The target is a bacterial SCP2 domain-containing protein. Its site is a largely hydrophobic surface formed by helices, strands and the loops between them.

Target sequence: MSLDALAEAVRGRAAGGPALDARVKFDLGADGFIVLDGTGPAPAVSIGDAPADVTLTMKAETLRRMVDGSLSPTMAYMTGKIKANGSLSVGMKLAALLDD

Starting design, a 77-residue minibinder: SEEEKEEEKLVILLFLLLILILIFGPKDPKARAEEAKKLVREFKKKYGKPKEKNMKAVEGFLRRNGLPEVIEELRKN

Here is the predicted structure of the unmutated complex.
């Protein structure tokens, strides 16, 4: 799966999910970066190392398997396939959204 | 306080993981709820139960996103 196809699959999955109001960067190492921007009226995706509120580091294969449903996010986290780095600003946005 | 900041970081992690389940997890609501319950059990095992004020935020999120049965799992000791 090309990086472009993977990025579009991430966008498609995000469109079916909750409003995020944050930017999430998928750091795929040598395979590059995908940024999911949920701050607009609909999720948008871009390729490249753009600024984000949270960075999730994983192999491209891990992301592909989550996208196609062969690996659950819980299992990916439990087996150490996802490393998460976030800022306090992401937490404040998420908390504000959920306080209502 | 230092304890409140650590609590906030853990709650942020919990929200992020729940969001990942909603985006990438099973589409079947029953299977998705079981996935979220499993995550909550592992989270509590490692970090303990969130404090009450943060618990309300997580419960609201769970209800809004079709996961009300996960609330009982979250509140269990």
């Amino acid at each position: 799966m090309s990086l472009d196809a993977l990025a579009e699959a991430v966008r498609g999955r995000a469109a079916g999910g909750p409003a995020l109001d944050a930017r999430v960067k998928f750091d795929l190492g040598a395979d590059g970066f995908i940024v999911l921007d949920g701050t607009g009226p609909a999720p948008a995706v871009s390729i490249g190392d753009a600024p984000a509120d949270v960075t999730l580091t994983m192999k491209a294969e891990t992301l592909r398997r989550m996208v196609d449903g062969s690996l659950s996010p819980t299992m990916a986290y439990m087996t150490g396939k996802i490393k998460a780095n976030g800022s306090l600003s992401v937490g404040m946005k998420l908390a504000a959204l959920l306080d209502d | 306080s230092e304890e409140e900041k650590e609590e906030e970081k853990l709650v942020i992690l919990l929200f992020l993981l729940l969001i990942l389940i909603l985006i990438f997890g099973p589409k079947d609501p029953k299977a998705r709820a079981e996935e979220a319950k499993k995550l909550v059990r592992e989270f509590k095992k490692k970090y303990g139960k969130p404090k009450e004020k943060n618990m309300k935020a997580v419960e609201g999120f769970l209800r809004r996103n079709g996961l009300p049965e996960v609330i009982e799992e979250l509140r269990k000791n």

The binder's first helix lay along the site, its second faced target T74, Y77 and M78, and its third sat near the target's C-terminal end. All structures and outcomes here were computed, and none was verified by measurement. Edits always refer to binder residues.

## Trial 1: F15L, L22K, I23H

The binder was altered by F15L, L22K and I23H, and its predicted grip loosened. On the first helix, L15 lost the phenylalanine's contacts with target L94 and L98, while K22 added a hydrogen bond to the target A19 backbone. H23 gave up a backbone hydrogen bond to target R13 and placed a polar ring against target A14, L20 and L36, possibly a poor match. The start remained the running best.

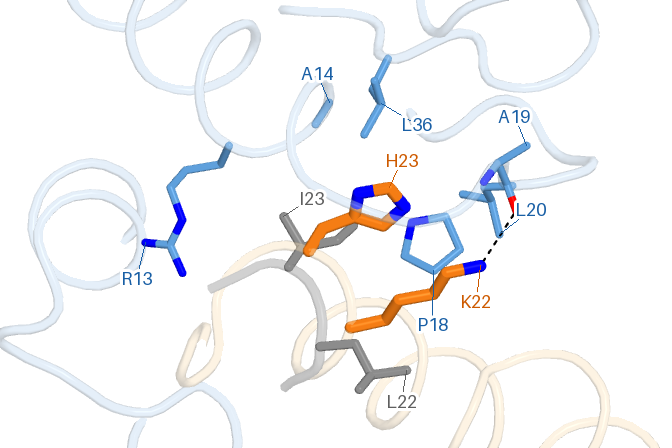
I23H and L22K (old side chains gray, new orange) with target R13, A14, P18, A19, L20 and L36 (blue). Each close-up shows one of several predicted models, with close polar atoms joined by dashes; some don't hold up in repeat predictions, and the text doesn't count them.

## Trial 2: K27R, N65Y

The binder was changed by K27R and N65Y, and predicted binding improved. In the loop after the first helix, R27 still sat near the like charge of target R13, but it hydrogen-bonded to the target backbone at R13 and G16, a role suited to arginine's several donors. On the third helix, Y65 rested against target P18, which asparagine had only grazed. Both edits were carried forward.

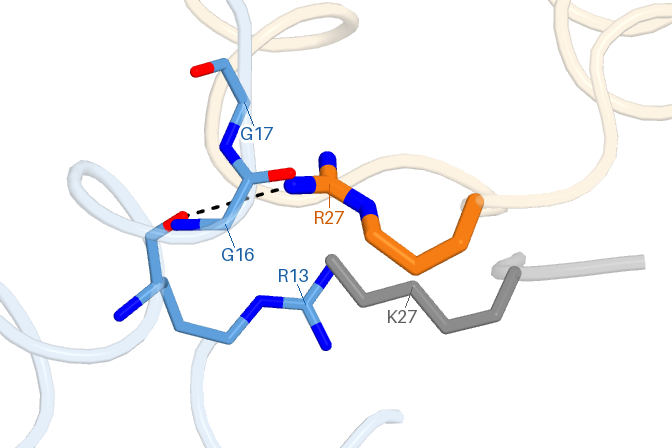
K27R with target R13, G16 and G17.

## Trial 3: I19P, K46M

For the binder carrying I19P and K46M, modelled association was disfavored relative to the running best. P19 lost most of isoleucine's contact with target L20, and the binder shifted on the site. Position 46 hardly reached target Y77 before or after. Proline may have distorted the first helix, and neither edit was kept.

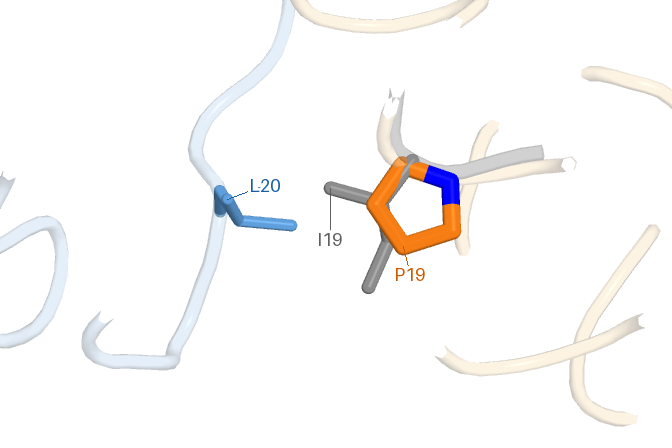
I19P with target L20.

## Trial 4: L22Y, A57V

Following L22Y and A57V, the binder was predicted to bind more weakly. Y22 hydrogen-bonded to the target backbone at P18 and A19, but binder R27 lost its hold on target G16, which may have outweighed the gain. On the third helix, V57 only brushed target A96 and L97. The pair was dropped.

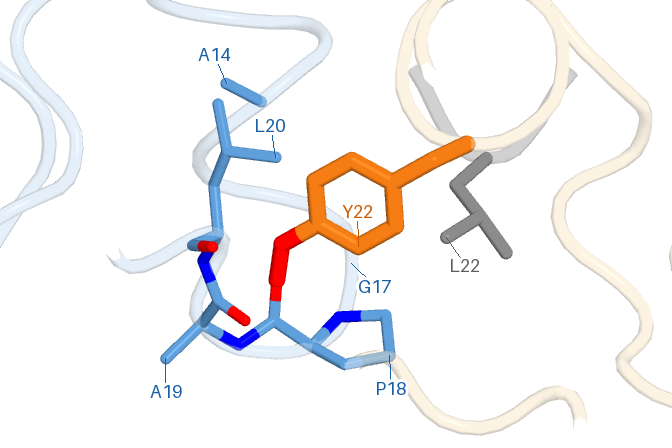
L22Y with target P18, A19 and L20.

## Trial 5: G60K

Altering the binder by G60K left its predicted grip about as it was. The third-helix lysine leaned on target L98, which glycine had scarcely reached. That contact was perhaps too peripheral to matter, and the running best stood.

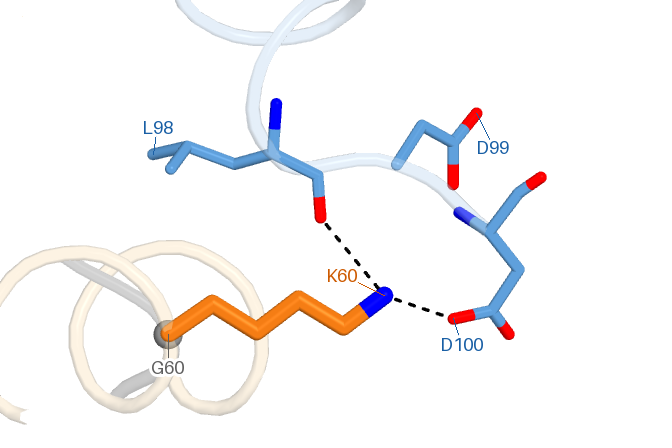
G60K with target L98, D99 and D100.

## Trial 6: L17V, Y65V

The binder was changed by L17V and Y65V, and the computed result was stronger binding. On the first helix, V17 met target P73 as well as Y77, and binder L20 gained target M66. V65 lost the tyrosine's contact with target P18. The compact valine at 17 may have seated the helix better, though its effect was not isolated. Both edits were kept.

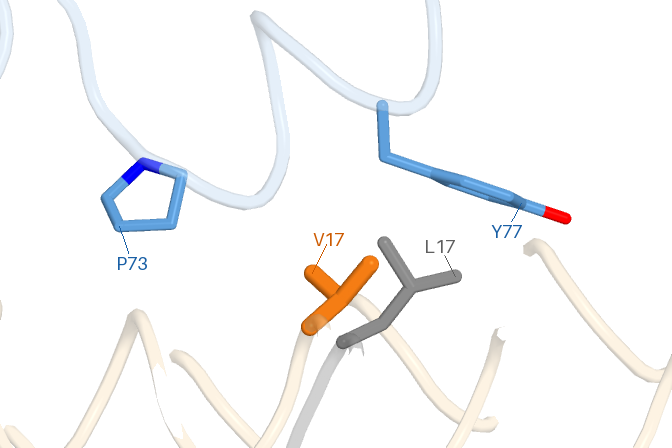
L17V with target P73 and Y77.

## Trial 7: L13R, I19G

With L13R and I19G, predicted association was less favorable than for the running best. The arginine kept target Y77 but lost A84, and the glycine left no side chain to meet target L20. Binder L20 also lost target M66 and I82. Thinner hydrophobic packing along the first helix was a likely cause, and both edits were discarded.

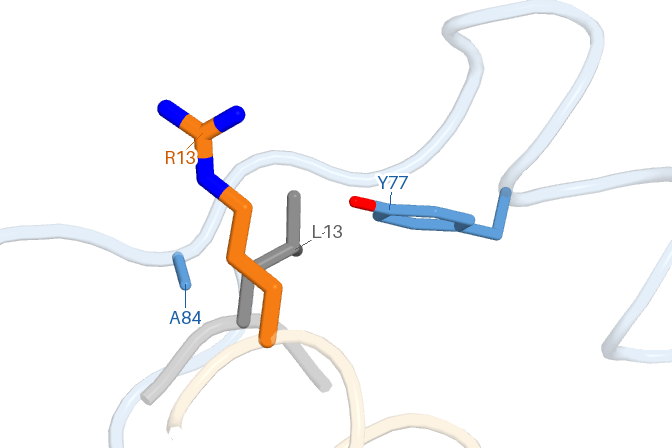
L13R with target Y77 and A84.

## Trial 8: F15L

Following F15L, the binder was predicted to bind more strongly. Leucine lay against target L94 just as phenylalanine had, and binder L39 gained target T74. The smaller side chain may have fitted more easily, though the contacts explained little. The edit was kept, and its result suggested that the loss in trial 1 came from the other edits there.

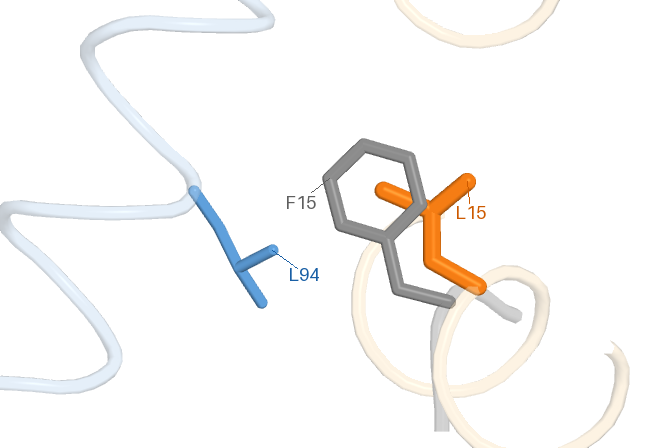
F15L with target L94.

## Trial 9: V17S, R64Y

The binder was altered by V17S and R64Y, which loosened its modelled grip. S17 kept target Y77 but lost P73, and a small polar side chain probably suited those two rings poorly. Position 64 made only glancing contact as either residue. Neither edit was retained.

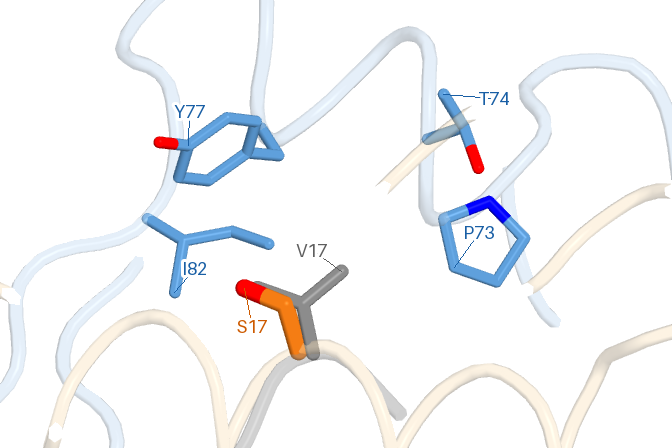
V17S with target P73, T74, Y77 and I82.

## Trial 10: I23L, R64P

Changing the binder by I23L and R64P greatly impaired predicted binding. L23 kept target A14 and L36 and gained a backbone hydrogen bond to target R13, but lost target L20. P64 had no lasting contact. These modest changes did not explain so large a loss, and proline may have disrupted the third helix. The running best stood.

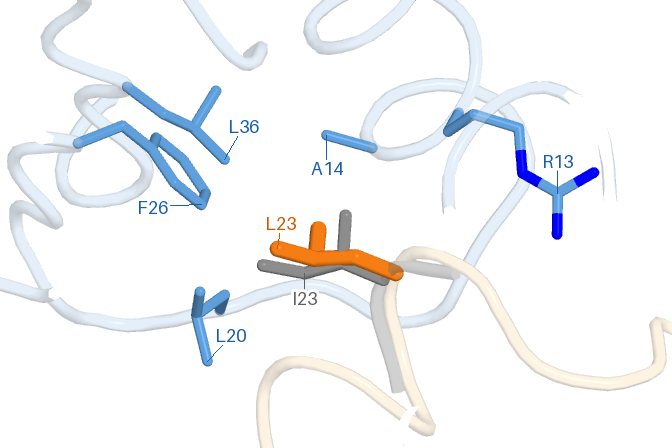
I23L with target R13, A14, L20, F26 and L36.

## Trial 11: L20F

For the binder carrying L20F, computed association was strongly disfavored relative to the running best. This first-helix leucine had occupied a pocket lined by target F26, L56, M66, P73 and I82. Phenylalanine touched all of these plus target M58, while binder L16 lost target A84. The ring was probably too bulky for the pocket, and leucine stayed.

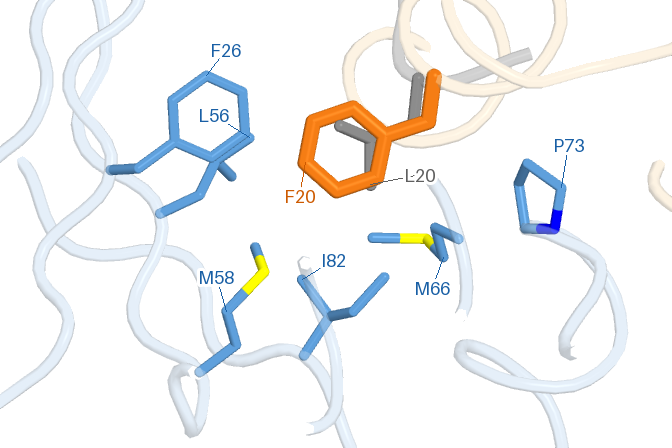
L20F with target F26, L56, M58, M66, P73 and I82.

## Trial 12: R27K, F43L

Following R27K and F43L, the binder was expected to bind far more weakly. K27 lost arginine's hydrogen bond and packing at target G16. On the second helix, L43 settled against target Y77, but binder L20 lost target M66 and I82. Both the released loop and the looser pocket may have contributed, and the edits were dropped.

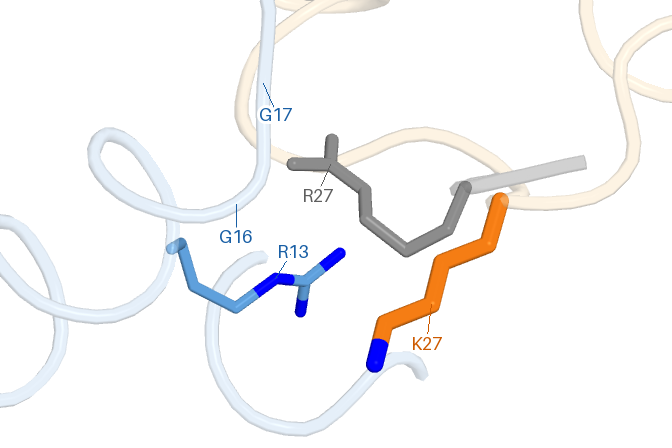
R27K with target R13, G16 and G17.

## Trial 13: L13G

The binder was altered by L13G, and its predicted hold weakened. Leucine had covered target Y77, whereas glycine only skimmed target A84. The edit probably cost hydrophobic burial and perhaps some stability in the first helix, and it was not kept.

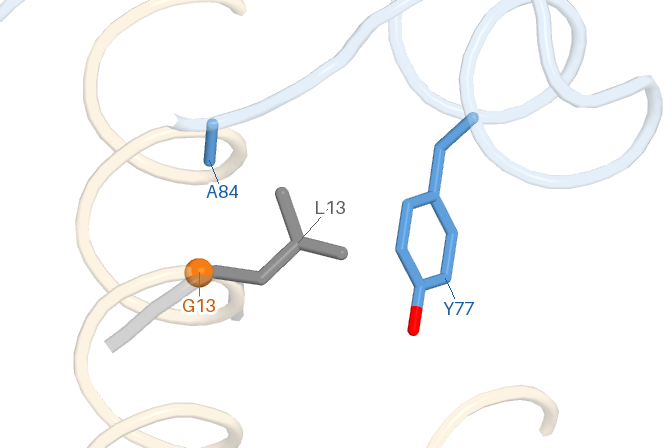
L13G with target Y77 and A84.

## Trial 14: L39D, Y47L

The binder was changed by L39D and Y47L, and a large fall in predicted binding followed. On the second helix, L39 had pressed against target T74 and Y77, while D39 hardly reached T74. L47 lost a marginal contact with target Y77, and binder E35 lost its hydrogen bond to the target T74 backbone. A charge likely suited this packing position poorly. Neither edit was kept.

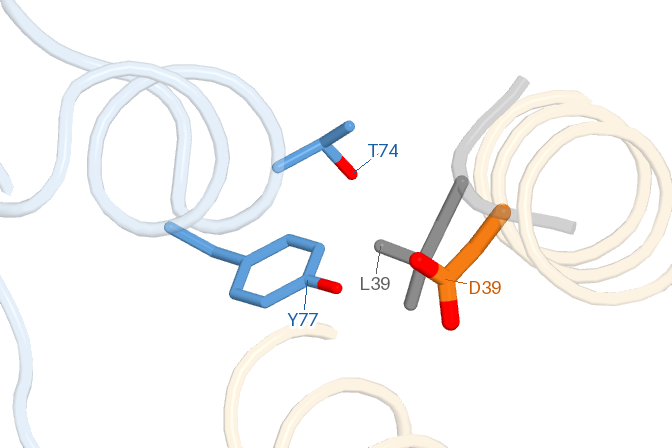
L39D with target T74 and Y77.

## Trial 15: V17L, N54L

For the binder carrying V17L and N54L, modelled association was far less favorable than for the running best. L17 lost target P73 and binder L20 lost target M66, reversing the gains of trial 6. On the third helix, L54 lost a faint contact with target L98. This again suggested a preference for valine at 17, although N54L may have shared the cost. Both edits were discarded.

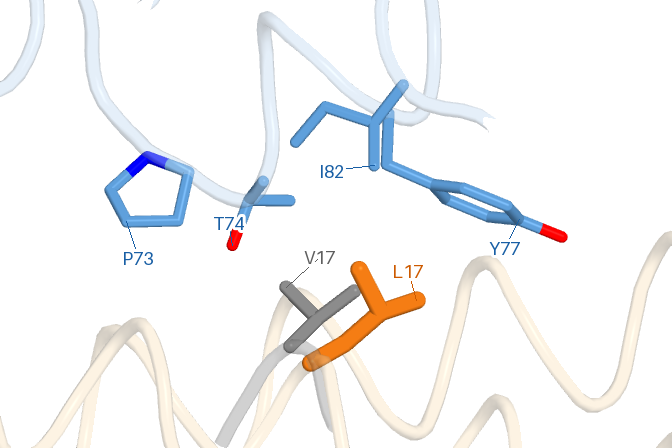
V17L with target P73, T74, Y77 and I82.

## Trial 16: L39A

Following L39A, the binder was predicted to bind more weakly. Alanine lost target Y77 and only grazed T74, and binder V17 lost target P73. Since no charge was introduced here, leucine's bulk itself appeared to matter. L39 stayed.

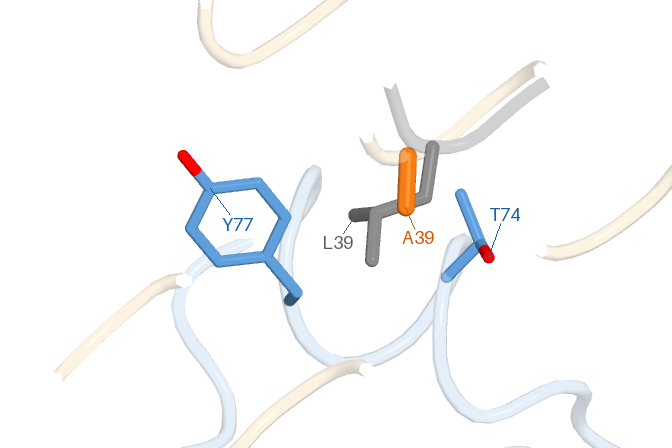
L39A with target T74 and Y77.

## Trial 17: L16G, A57V, V65Y

The binder was altered by L16G, A57V and V65Y, and its predicted grip tightened. G16 gave up leucine's contacts with target V54 and A84 and barely reached L56. V57 exchanged target L98 for L88, G91, M92 and L97, while Y65 lay against target P18 and L20 and hydrogen-bonded to the latter's backbone.

V57 had made little contact in trial 4, so removing bulk at 16 may have let the helices settle differently. No edit could be credited alone, and all three were carried forward.

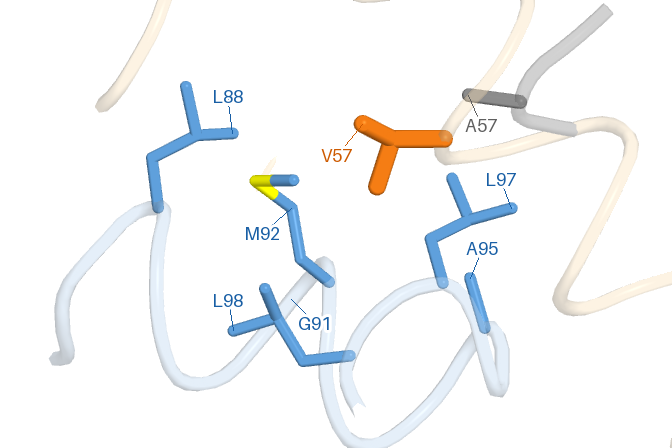
A57V with target L88, G91, M92, A95, L97 and L98.

## Trial 18: V17F, I21F

Changing the binder by V17F and I21F sharply impaired computed binding. F17 traded target P73 for I82, F21 kept little of isoleucine's contact with P73, and binder L20 lost that proline too. Binder L13 also lost target I82 and A84. The two rings probably crowded this face of the first helix, and neither was kept.

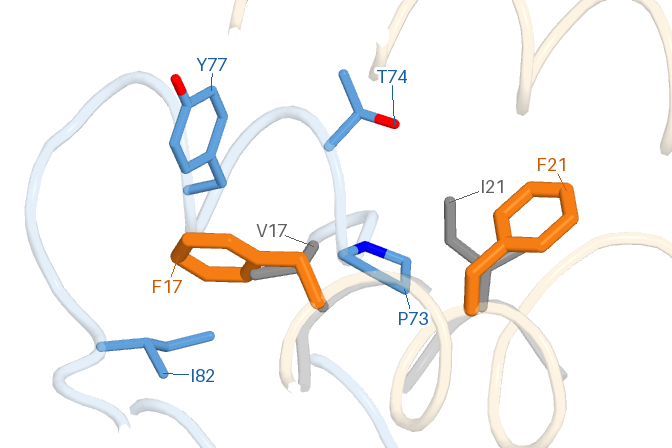
V17F and I21F with target P73, T74, Y77 and I82.

## The final design

The best design overall came from trial 17 and was predicted to bind far better than the start. It carried F15L, L16G, L17V, K27R, A57V and N65Y, and its interface was modelled with confidence.

Final sequence: SEEEKEEEKLVILLLGVLILILIFGPRDPKARAEEAKKLVREFKKKYGKPKEKNMKVVEGFLRRYGLPEVIEELRKN

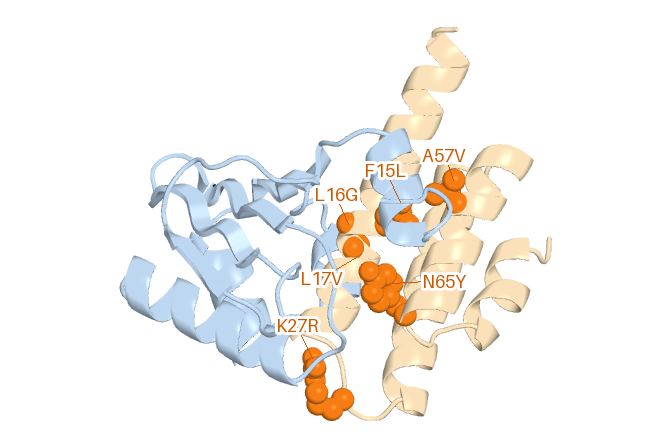
The final complex, with the target pale blue, the binder pale orange and side chains that differ from the start as orange spheres.

## What this target wants from a binder

The predictions favored a hydrophobic first helix with closely matched side-chain sizes. Binder L20 filled the pocket around target F26, L56 and M66. Binder F24, never edited, lay beside it against target V10, L63 and V67. Valine at 17 and isoleucine at 21 suited target P73, while isoleucines at 19 and 23 covered target L20, though these preferences came from combined edits. Single edits supported leucine over phenylalanine at 15 and 20, and leucine over very small residues at 13 and 39, both facing target Y77.

Around this core, the favored design placed hydrogen-bonding side chains: binder R27 at the target G16 backbone, binder E35 at target T74 and binder Y65 at the target L20 backbone. Tyrosine at 65 appeared dispensable, since one improvement removed it. On the third helix, V57 and F61 covered the target's C-terminal helix, alongside a glycine at binder position 16, and R64 formed a salt bridge with target D21.

The predictions disfavored designs with aromatic rings at binder positions 17, 20 or 21, polar or charged residues at 13, 17, 23 or 39, or proline within a helix. They favored a snug aliphatic fit over simply touching more of the target.